A tryptophan on a β-strand, with a proline and a valine on nearby loops, marked the binding site on the target, an Imm26 family immunity protein from Hyphomicrobiales.

Target sequence: MNSTRKIRRKRGDIVKIQLENGYFTYALALKSPLFAFFDIRTKDDLSVSDICKSKVIFALWVMDYAVTKGVWAIYDHVVLPAETSLEDVIFYKQDKISGKIYSYSNIDCSEHPITFEETEGKEAAAVWDPSHVEDRLRDYFAGAPNKWVQSLKARRLE

Starting minibinder, 86 residues: MEKFKVSDLIKFLKENLKKSEIAKKLIKEIENKEELDADELFEALKKAKKGILGMYLLILIASFFAEKEEDEIADALMDKVYDNYQ

Here is the predicted structure of the unmutated complex.
Amino acid sequence: MNSTRKIRRKRGDIVKIQLENGYFTYALALKSPLFAFFDIRTKDDLSVSDICKSKVIFALWVMDYAVTKGVWAIYDHVVLPAETSLEDVIFYKQDKISGKIYSYSNIDCSEHPITFEETEGKEAAAVWDPSHVEDRLRDYFAGAPNKWVQSLKARRLE
Amino acid sequence: MEKFKVSDLIKFLKENLKKSEIAKKLIKEIENKEELDADELFEALKKAKKGILGMYLLILIASFFAEKEEDEIADALMDKVYDNYQ
């Protein structure tokens, strides 16, 4: 292999993510650029079976360099069906000027206008830096709010 | 700056993003061109849609070029994402 070729994550790759004090967690690469993050905080390596049985706490789009620059190491791989509910994610984005809010489907890339109330329970559309995802994971496991999540929340205008 | 064939991109968009109104608008902006570079594609994308939803289409396009091992184009598109959306 030529040393200039990037290591791309593939759908079904499992990455290992370092947290703090020797703890780590895992995420599952889904349809690019989506990852699902598991409710796992451990010091011991887990099997693919145990990882994949774990609860998914959130799904996010993540910058490609999380894997291409080796920030998150590929740990293992699972064969995923062509369609999985894990990829059935609806994001929202609020336009900063007009305040109008749109949903965006991860499945088919369609977009639709939605109300402020319809943002409840949905993830804000953003492509996350891996270090910010790591902060969010640490906050989640500590039972604390995350500043990046707060900064992305929709606002009711007027 | 490296250029890519517009026909390759249009094929990808039509095959993978059939329901995307942003992708349809982007096709209209670029279909008359034979080749583009990352700057020209970004300007066409801005005409089709501004904001975060255009960013995500740009990321998917960058991934397409990365899979074709056209890393210079993929990297240039990701630089547009970083410079304009973060």
């Amino acid at each position: 292999m030529n040393s200039t070729r990037k290591i791309r994550r593939k759908r079904g790759d499992i990455v290992k993510i370092q947290l703090e004090n020797g703890y780590f967690t895992y995420a599952l690469a889904l349809k690019s650029p989506l990852f699902a993050f598991f409710d796992i905080r451990t010091k011991d390596d887990l099997s693919v079976s145990d990882i994949c049985k774990s609860k998914v706490i959130f799904a996010l789009w993540v910058m490609d360099y999380a894997v291409t620059k080796g920030v998150w190491a590929i740990y293992d791989h699972v064969v995923l069906p062509a369609e999985t509910s894990l990829e059935d994610v609806i994001f929202y984005k609020q336009d900063k000027i007009s305040g109008k809010i749109y949903s965006y489907s991860n499945i088919d890339c369609s977009e639709h206008p939605i109300t402020f109330e319809e943002t409840e329970g949905k993830e804000a559309a953003a492509v996350w830096d891996p270090s910010h995802v790591e902060d969010r994971l640490r906050d989640y496991f500590a039972g604390a709010p995350n500043k990046w999540v707060q900064s992305l929340k929709a606002r009711r205008l007027e | 700056m490296e250029k890519f064939k517009v026909s390759d991109l249009i094929k990808f968009l039509k095959e993978n993003l059939k329901k995307s109104e942003i992708a349809k608008k982007l096709i209209k902006e670029i279909e008359n061109k034979e080749e583009l570079d990352a700057d020209e594609l970004f300007e066409a994308l801005k005409k089709a849609k501004k904001g975060i939803l255009g960013m995500y289409l740009l990321i998917l396009i960058a991934s397409f070029f990365a899979e074709k091992e056209e890393d210079e184009i993929a990297d240039a598109l990701m630089d547009k994402v970083y410079d304009n959306y973060q």

None of these binders was made or assayed, so all structures and outcomes are predictions. Each trial began from the parent sequence, meaning the best design up to that point.

In the starting model, binder helix 4 laid Y56 against the target's tryptophan, W61, and I59 against target P33 and V127. Acidic binder residues in and just before helix 5 met target R5 and K6.

Trial 1 was S63I, and for this variant binding probably persisted about unchanged. The helix 4 serine had hydrogen-bonded to target S32, whereas isoleucine rested against it. The added nonpolar contact may have offset the lost bond. The parent sequence stayed.

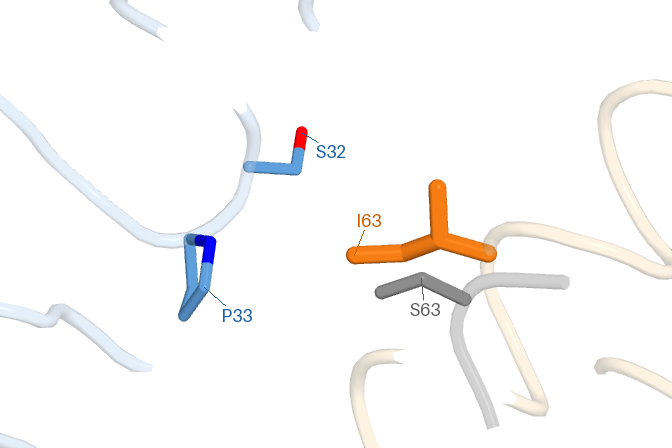
S63I beside target S32 and P33, with the old side chain gray, the new one orange and target residues blue. In every panel, a dashed line is a polar contact in that particular model; the discussion ignores those that don't recur across predictions.

When D75N was made in trial 2, predicted binding went down. The aspartate, on helix 5, had formed a salt bridge with target K6, and the variant could not be placed reliably on the target. Asparagine is similar in size but neutral, which suggested that the charge mattered.

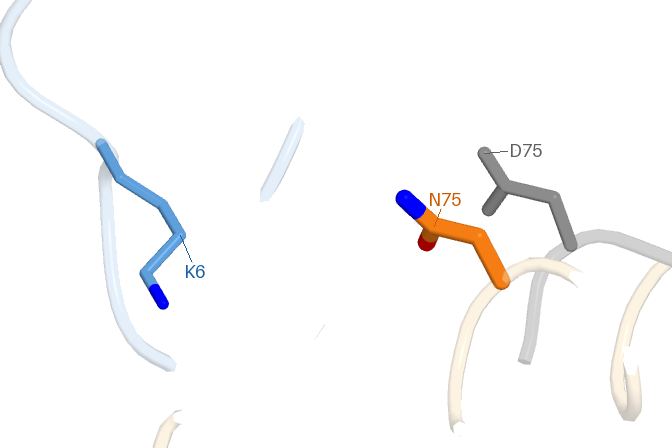
D75N with target K6.

Relative to the parent sequence, I52Q in trial 3 seemed to leave complex formation essentially unaffected. On helix 4, isoleucine had touched target K93 and A125, while glutamine kept only K93. The A125 contact was apparently dispensable, but the replacement was not adopted.

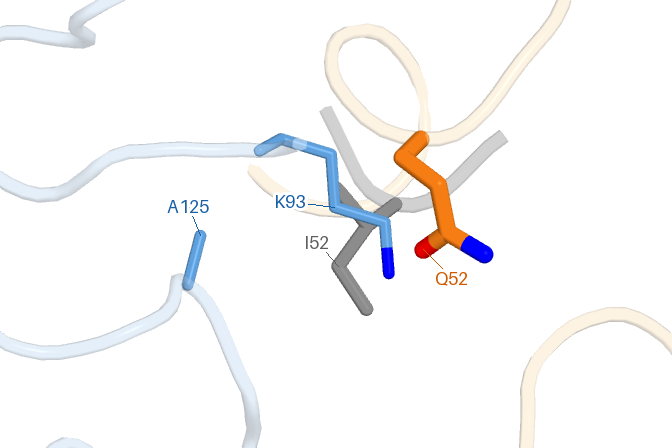
I52Q with target K93 and A125.

In trial 4, the sequence containing S63Q and D75L was predicted to bind more loosely. The replacements removed the side chains that had bonded to target S32 and K6, and no dependable pose emerged. Losing the charge at position 75 fitted trial 2, although the glutamine could have contributed too.

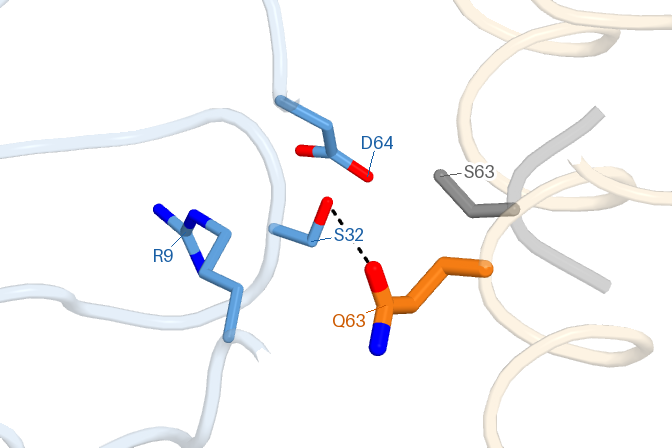
S63Q with target R9, S32 and D64.

A66I, in trial 5, was computed to be roughly binding-neutral. Both alanine and isoleucine at this helix 4 position lay against target R8, so the extra bulk found no new partner. The starting design remained the parent sequence.

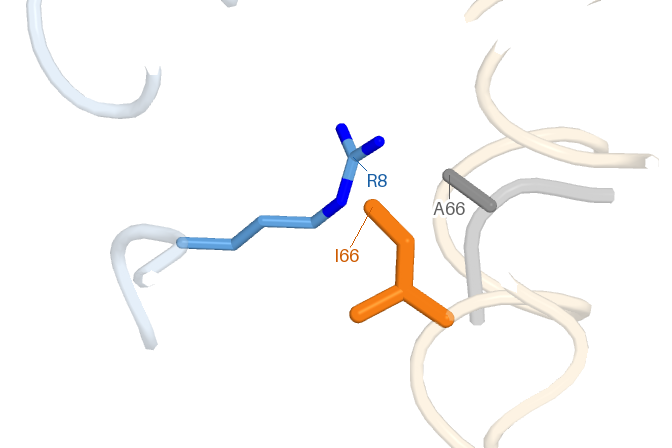
A66I with target R8.

For the I59S variant of trial 6, binding probably deteriorated. Isoleucine had covered target P33 and V127, and with serine the binder's placement became uncertain. A small polar side chain was presumably a poor cover for these nonpolar residues.

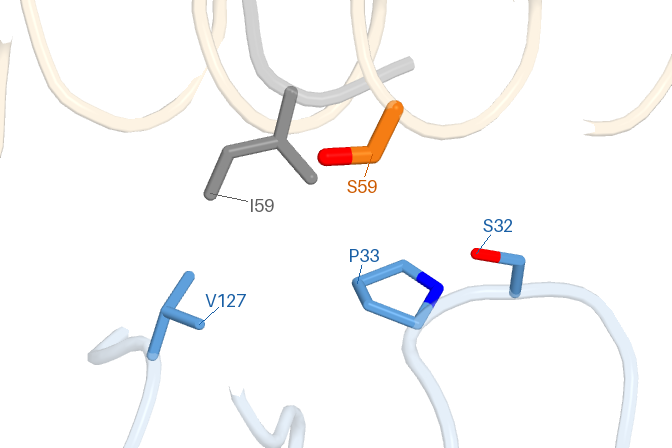
I59S with target S32, P33 and V127.

With I59M in trial 7, predicted binding went up sharply. Methionine kept the contacts with target P33 and V127 and also reached target M63. Its longer, unbranched chain likely followed this hydrophobic surface better than isoleucine could. The binder shifted as well, bringing its M55 onto target M63, its Y56 onto target P33 and its M78 onto target D64. This variant became the parent sequence.

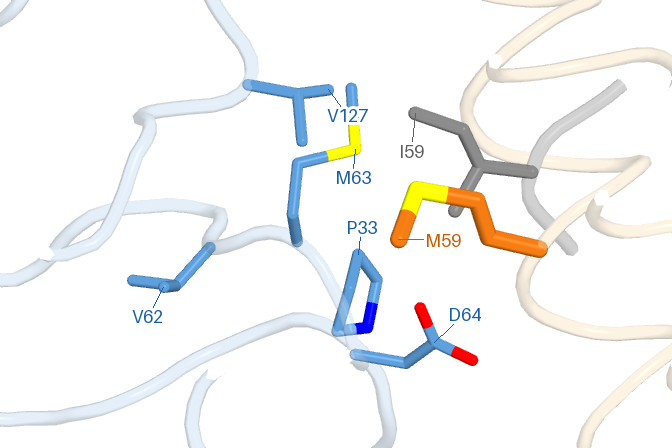
I59M with target P33, M63, D64 and V127.

Against that new parent sequence, Y56F in trial 8 seemed to disfavor complex formation. In the shifted pose, the tyrosine had contacted target P33, W61 and C109 and hydrogen-bonded to the backbone of target N106. Phenylalanine still touched all of these but lacked the hydroxyl, pointing to the missing bond as the likely cost. Binder M55 also came away from target M63.

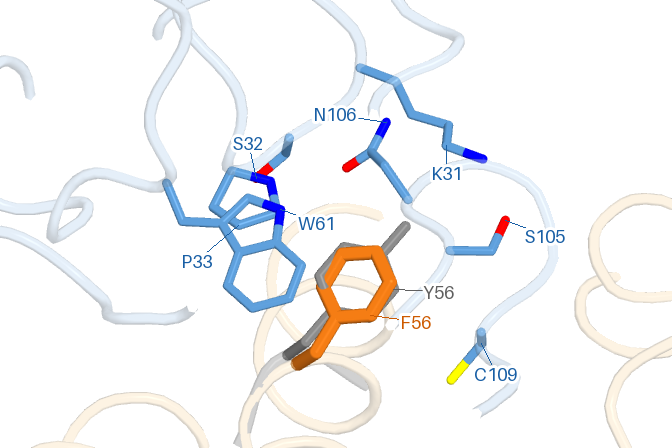
Y56F with target P33, W61, N106 and C109.

The sequence containing M59R, in trial 9, was modelled as binding far more loosely. Methionine had nestled among target P33, M63 and V127, whereas arginine yielded no trustworthy complex. Length alone was evidently not enough, perhaps because burying a charge against nonpolar groups is costly.

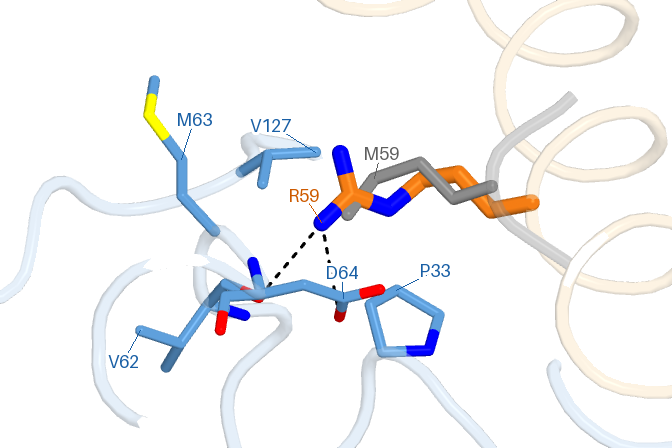
M59R with target P33, M63, D64 and V127.

S63Q with Y82F, in trial 10, was a large predicted loss for binding. Binder S63 had only grazed target S32, while Y82 on helix 5 had hydrogen-bonded to target D64 and leaned on target Y65. The variant had no well-defined pose. The missing hydroxyl was a plausible cause, but S63Q had also been present in trial 4, and neither replacement was tried alone.

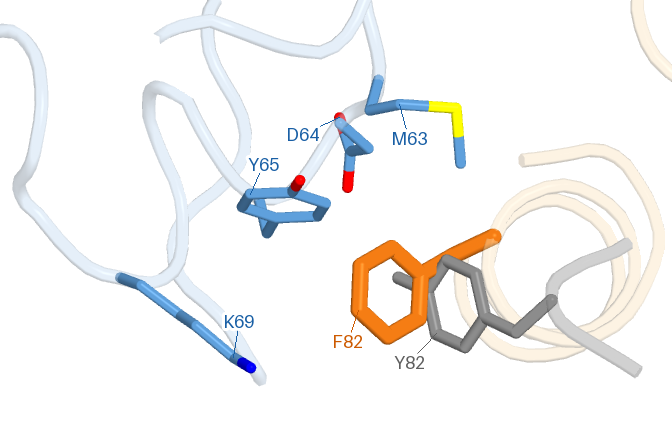
Y82F with target M63, D64, Y65 and K69.

For the variant carrying L17M and Y56M in trial 11, binding probably weakened. Binder loop position 17 only skimmed the target before and after. Methionine at 56 touched target W61, Y104 and C109 but gave up P33 and the bond to the N106 backbone. The pose moved, and binder M59 lost target V127. This agreed with a need for hydrogen bonding at 56, though L17M could not be ruled out.

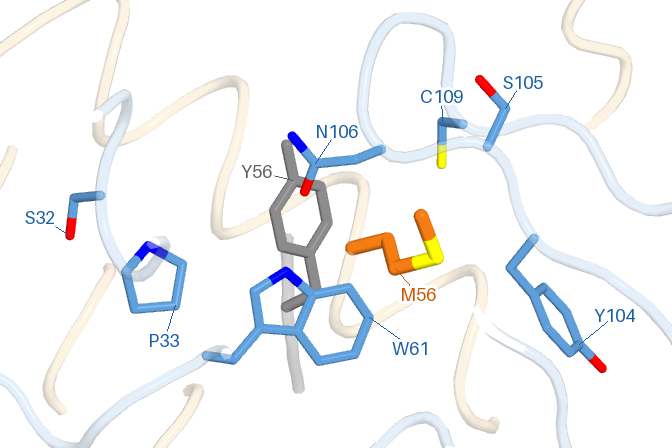
Y56M with target P33, W61, Y104, N106 and C109.

When A66Y and E69L were made in trial 12, predicted binding fell steeply. Binder A66 had sat against target R8, but tyrosine merely brushed target D64. In the binder's following loop, leucine touched target R8 in place of the glutamate's salt bridge with target R5. A bridge between binder D75 and target R8 also vanished. Poorer charge pairing was a reasonable explanation, with each replacement's share unknown.

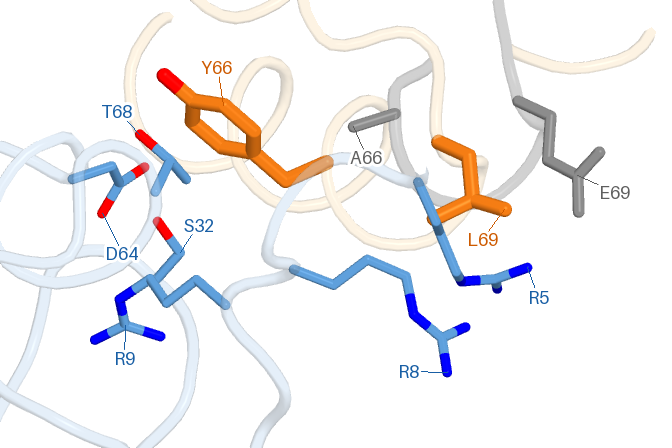
A66Y and E69L with target R5, R8 and D64.

Relative to the parent sequence, L60R in trial 13 seemed to favor complex formation. Both side chains at this helix 4 position lay against target K31, and arginine brought a like charge close to it, so the local contacts did not explain the gain. Changes elsewhere may have helped: binder K19 gained a salt bridge with target D108 and contact with S110, and binder L53 met target E111. L60R was carried forward.

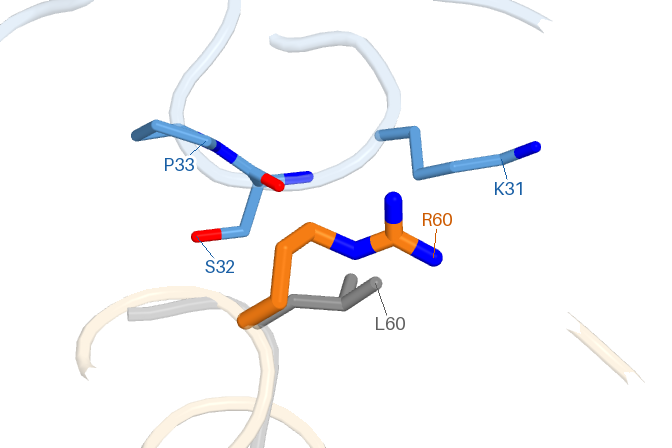
L60R with target K31, S32 and P33.

In trial 14, the sequence containing M59Y and M78E was predicted to bind more tightly. Tyrosine retained target P33 and M63, exchanged V127 for D64, and hydrogen-bonded to the D64 backbone. On helix 5, M78 had touched only target D64. Glutamate there formed salt bridges with target K6 and R8, which may have outweighed its closeness to the acidic D64. Either replacement could have driven the gain, and both entered the parent sequence.

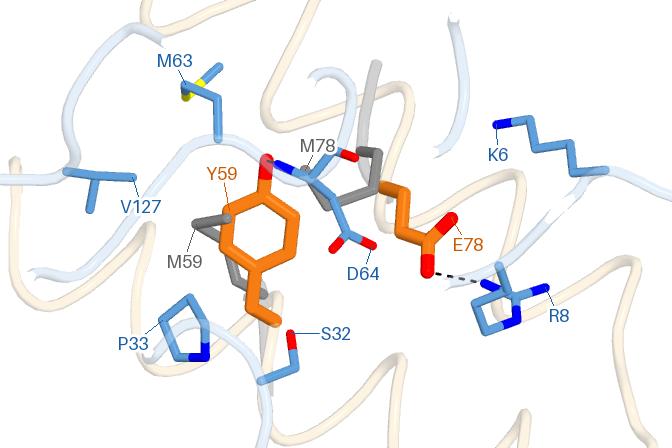
M59Y and M78E with target K6, R8, P33, M63 and D64.

Y56H with Y85A, in trial 15, was about binding-neutral in the prediction. Histidine kept target P33 and W61, lost C109, and hydrogen-bonded to target Y104 and N106. Binder Y85, in the terminal loop, had lacked a consistent partner, whereas alanine touched target M63. A polar ring thus appeared able to stand in for tyrosine at 56, unless Y85A masked a cost. The pair was not kept.

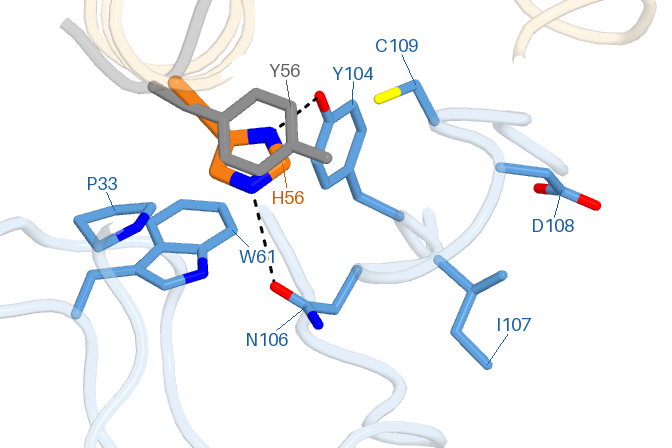
Y56H with target P33, W61, Y104 and N106.

The best design overall came from trial 14. It differed from the start by I59Y, L60R and M78E, had a confidently modelled interface, and was predicted to bind far better.

Final sequence: MEKFKVSDLIKFLKENLKKSEIAKKLIKEIENKEELDADELFEALKKAKKGILGMYLLYRIASFFAEKEEDEIADALEDKVYDNYQ

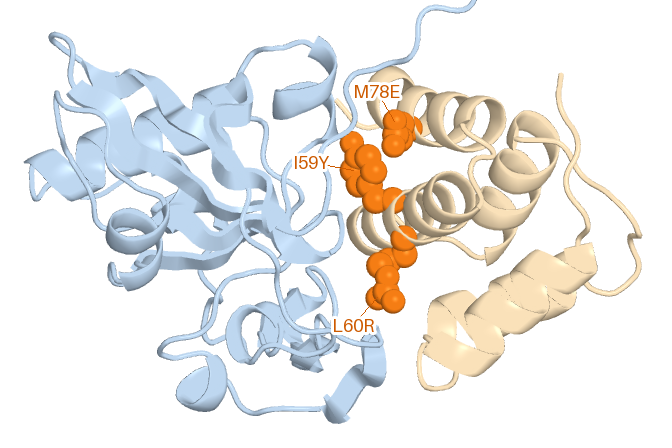
The final complex, with the target pale blue, the binder pale orange and side chains that differ from the start as orange spheres.

The predictions favored a binder whose helix 4 covered target P33, W61 and M63, chiefly through positions 56 and 59, with I52, L53 and M55 alongside. Position 56 did best with a ring able to hydrogen-bond to target N106. Position 59 suited a large, uncharged side chain: methionine, or tyrosine when accompanied by E78. Arginine was preferred to leucine at 60, for unclear reasons. On helix 5, the models favored acidic residues facing target K6 and R8, notably D75 and possibly E78, supported by D71 and D79.

The predictions argued against serine or arginine at binder position 59, losing the hydrogen bond at 56, and neutralizing D75. They also disfavored A66Y with E69L and S63Q with Y82F, though only as pairs. The single replacements tried at 52, 63 and 66 made little computed difference.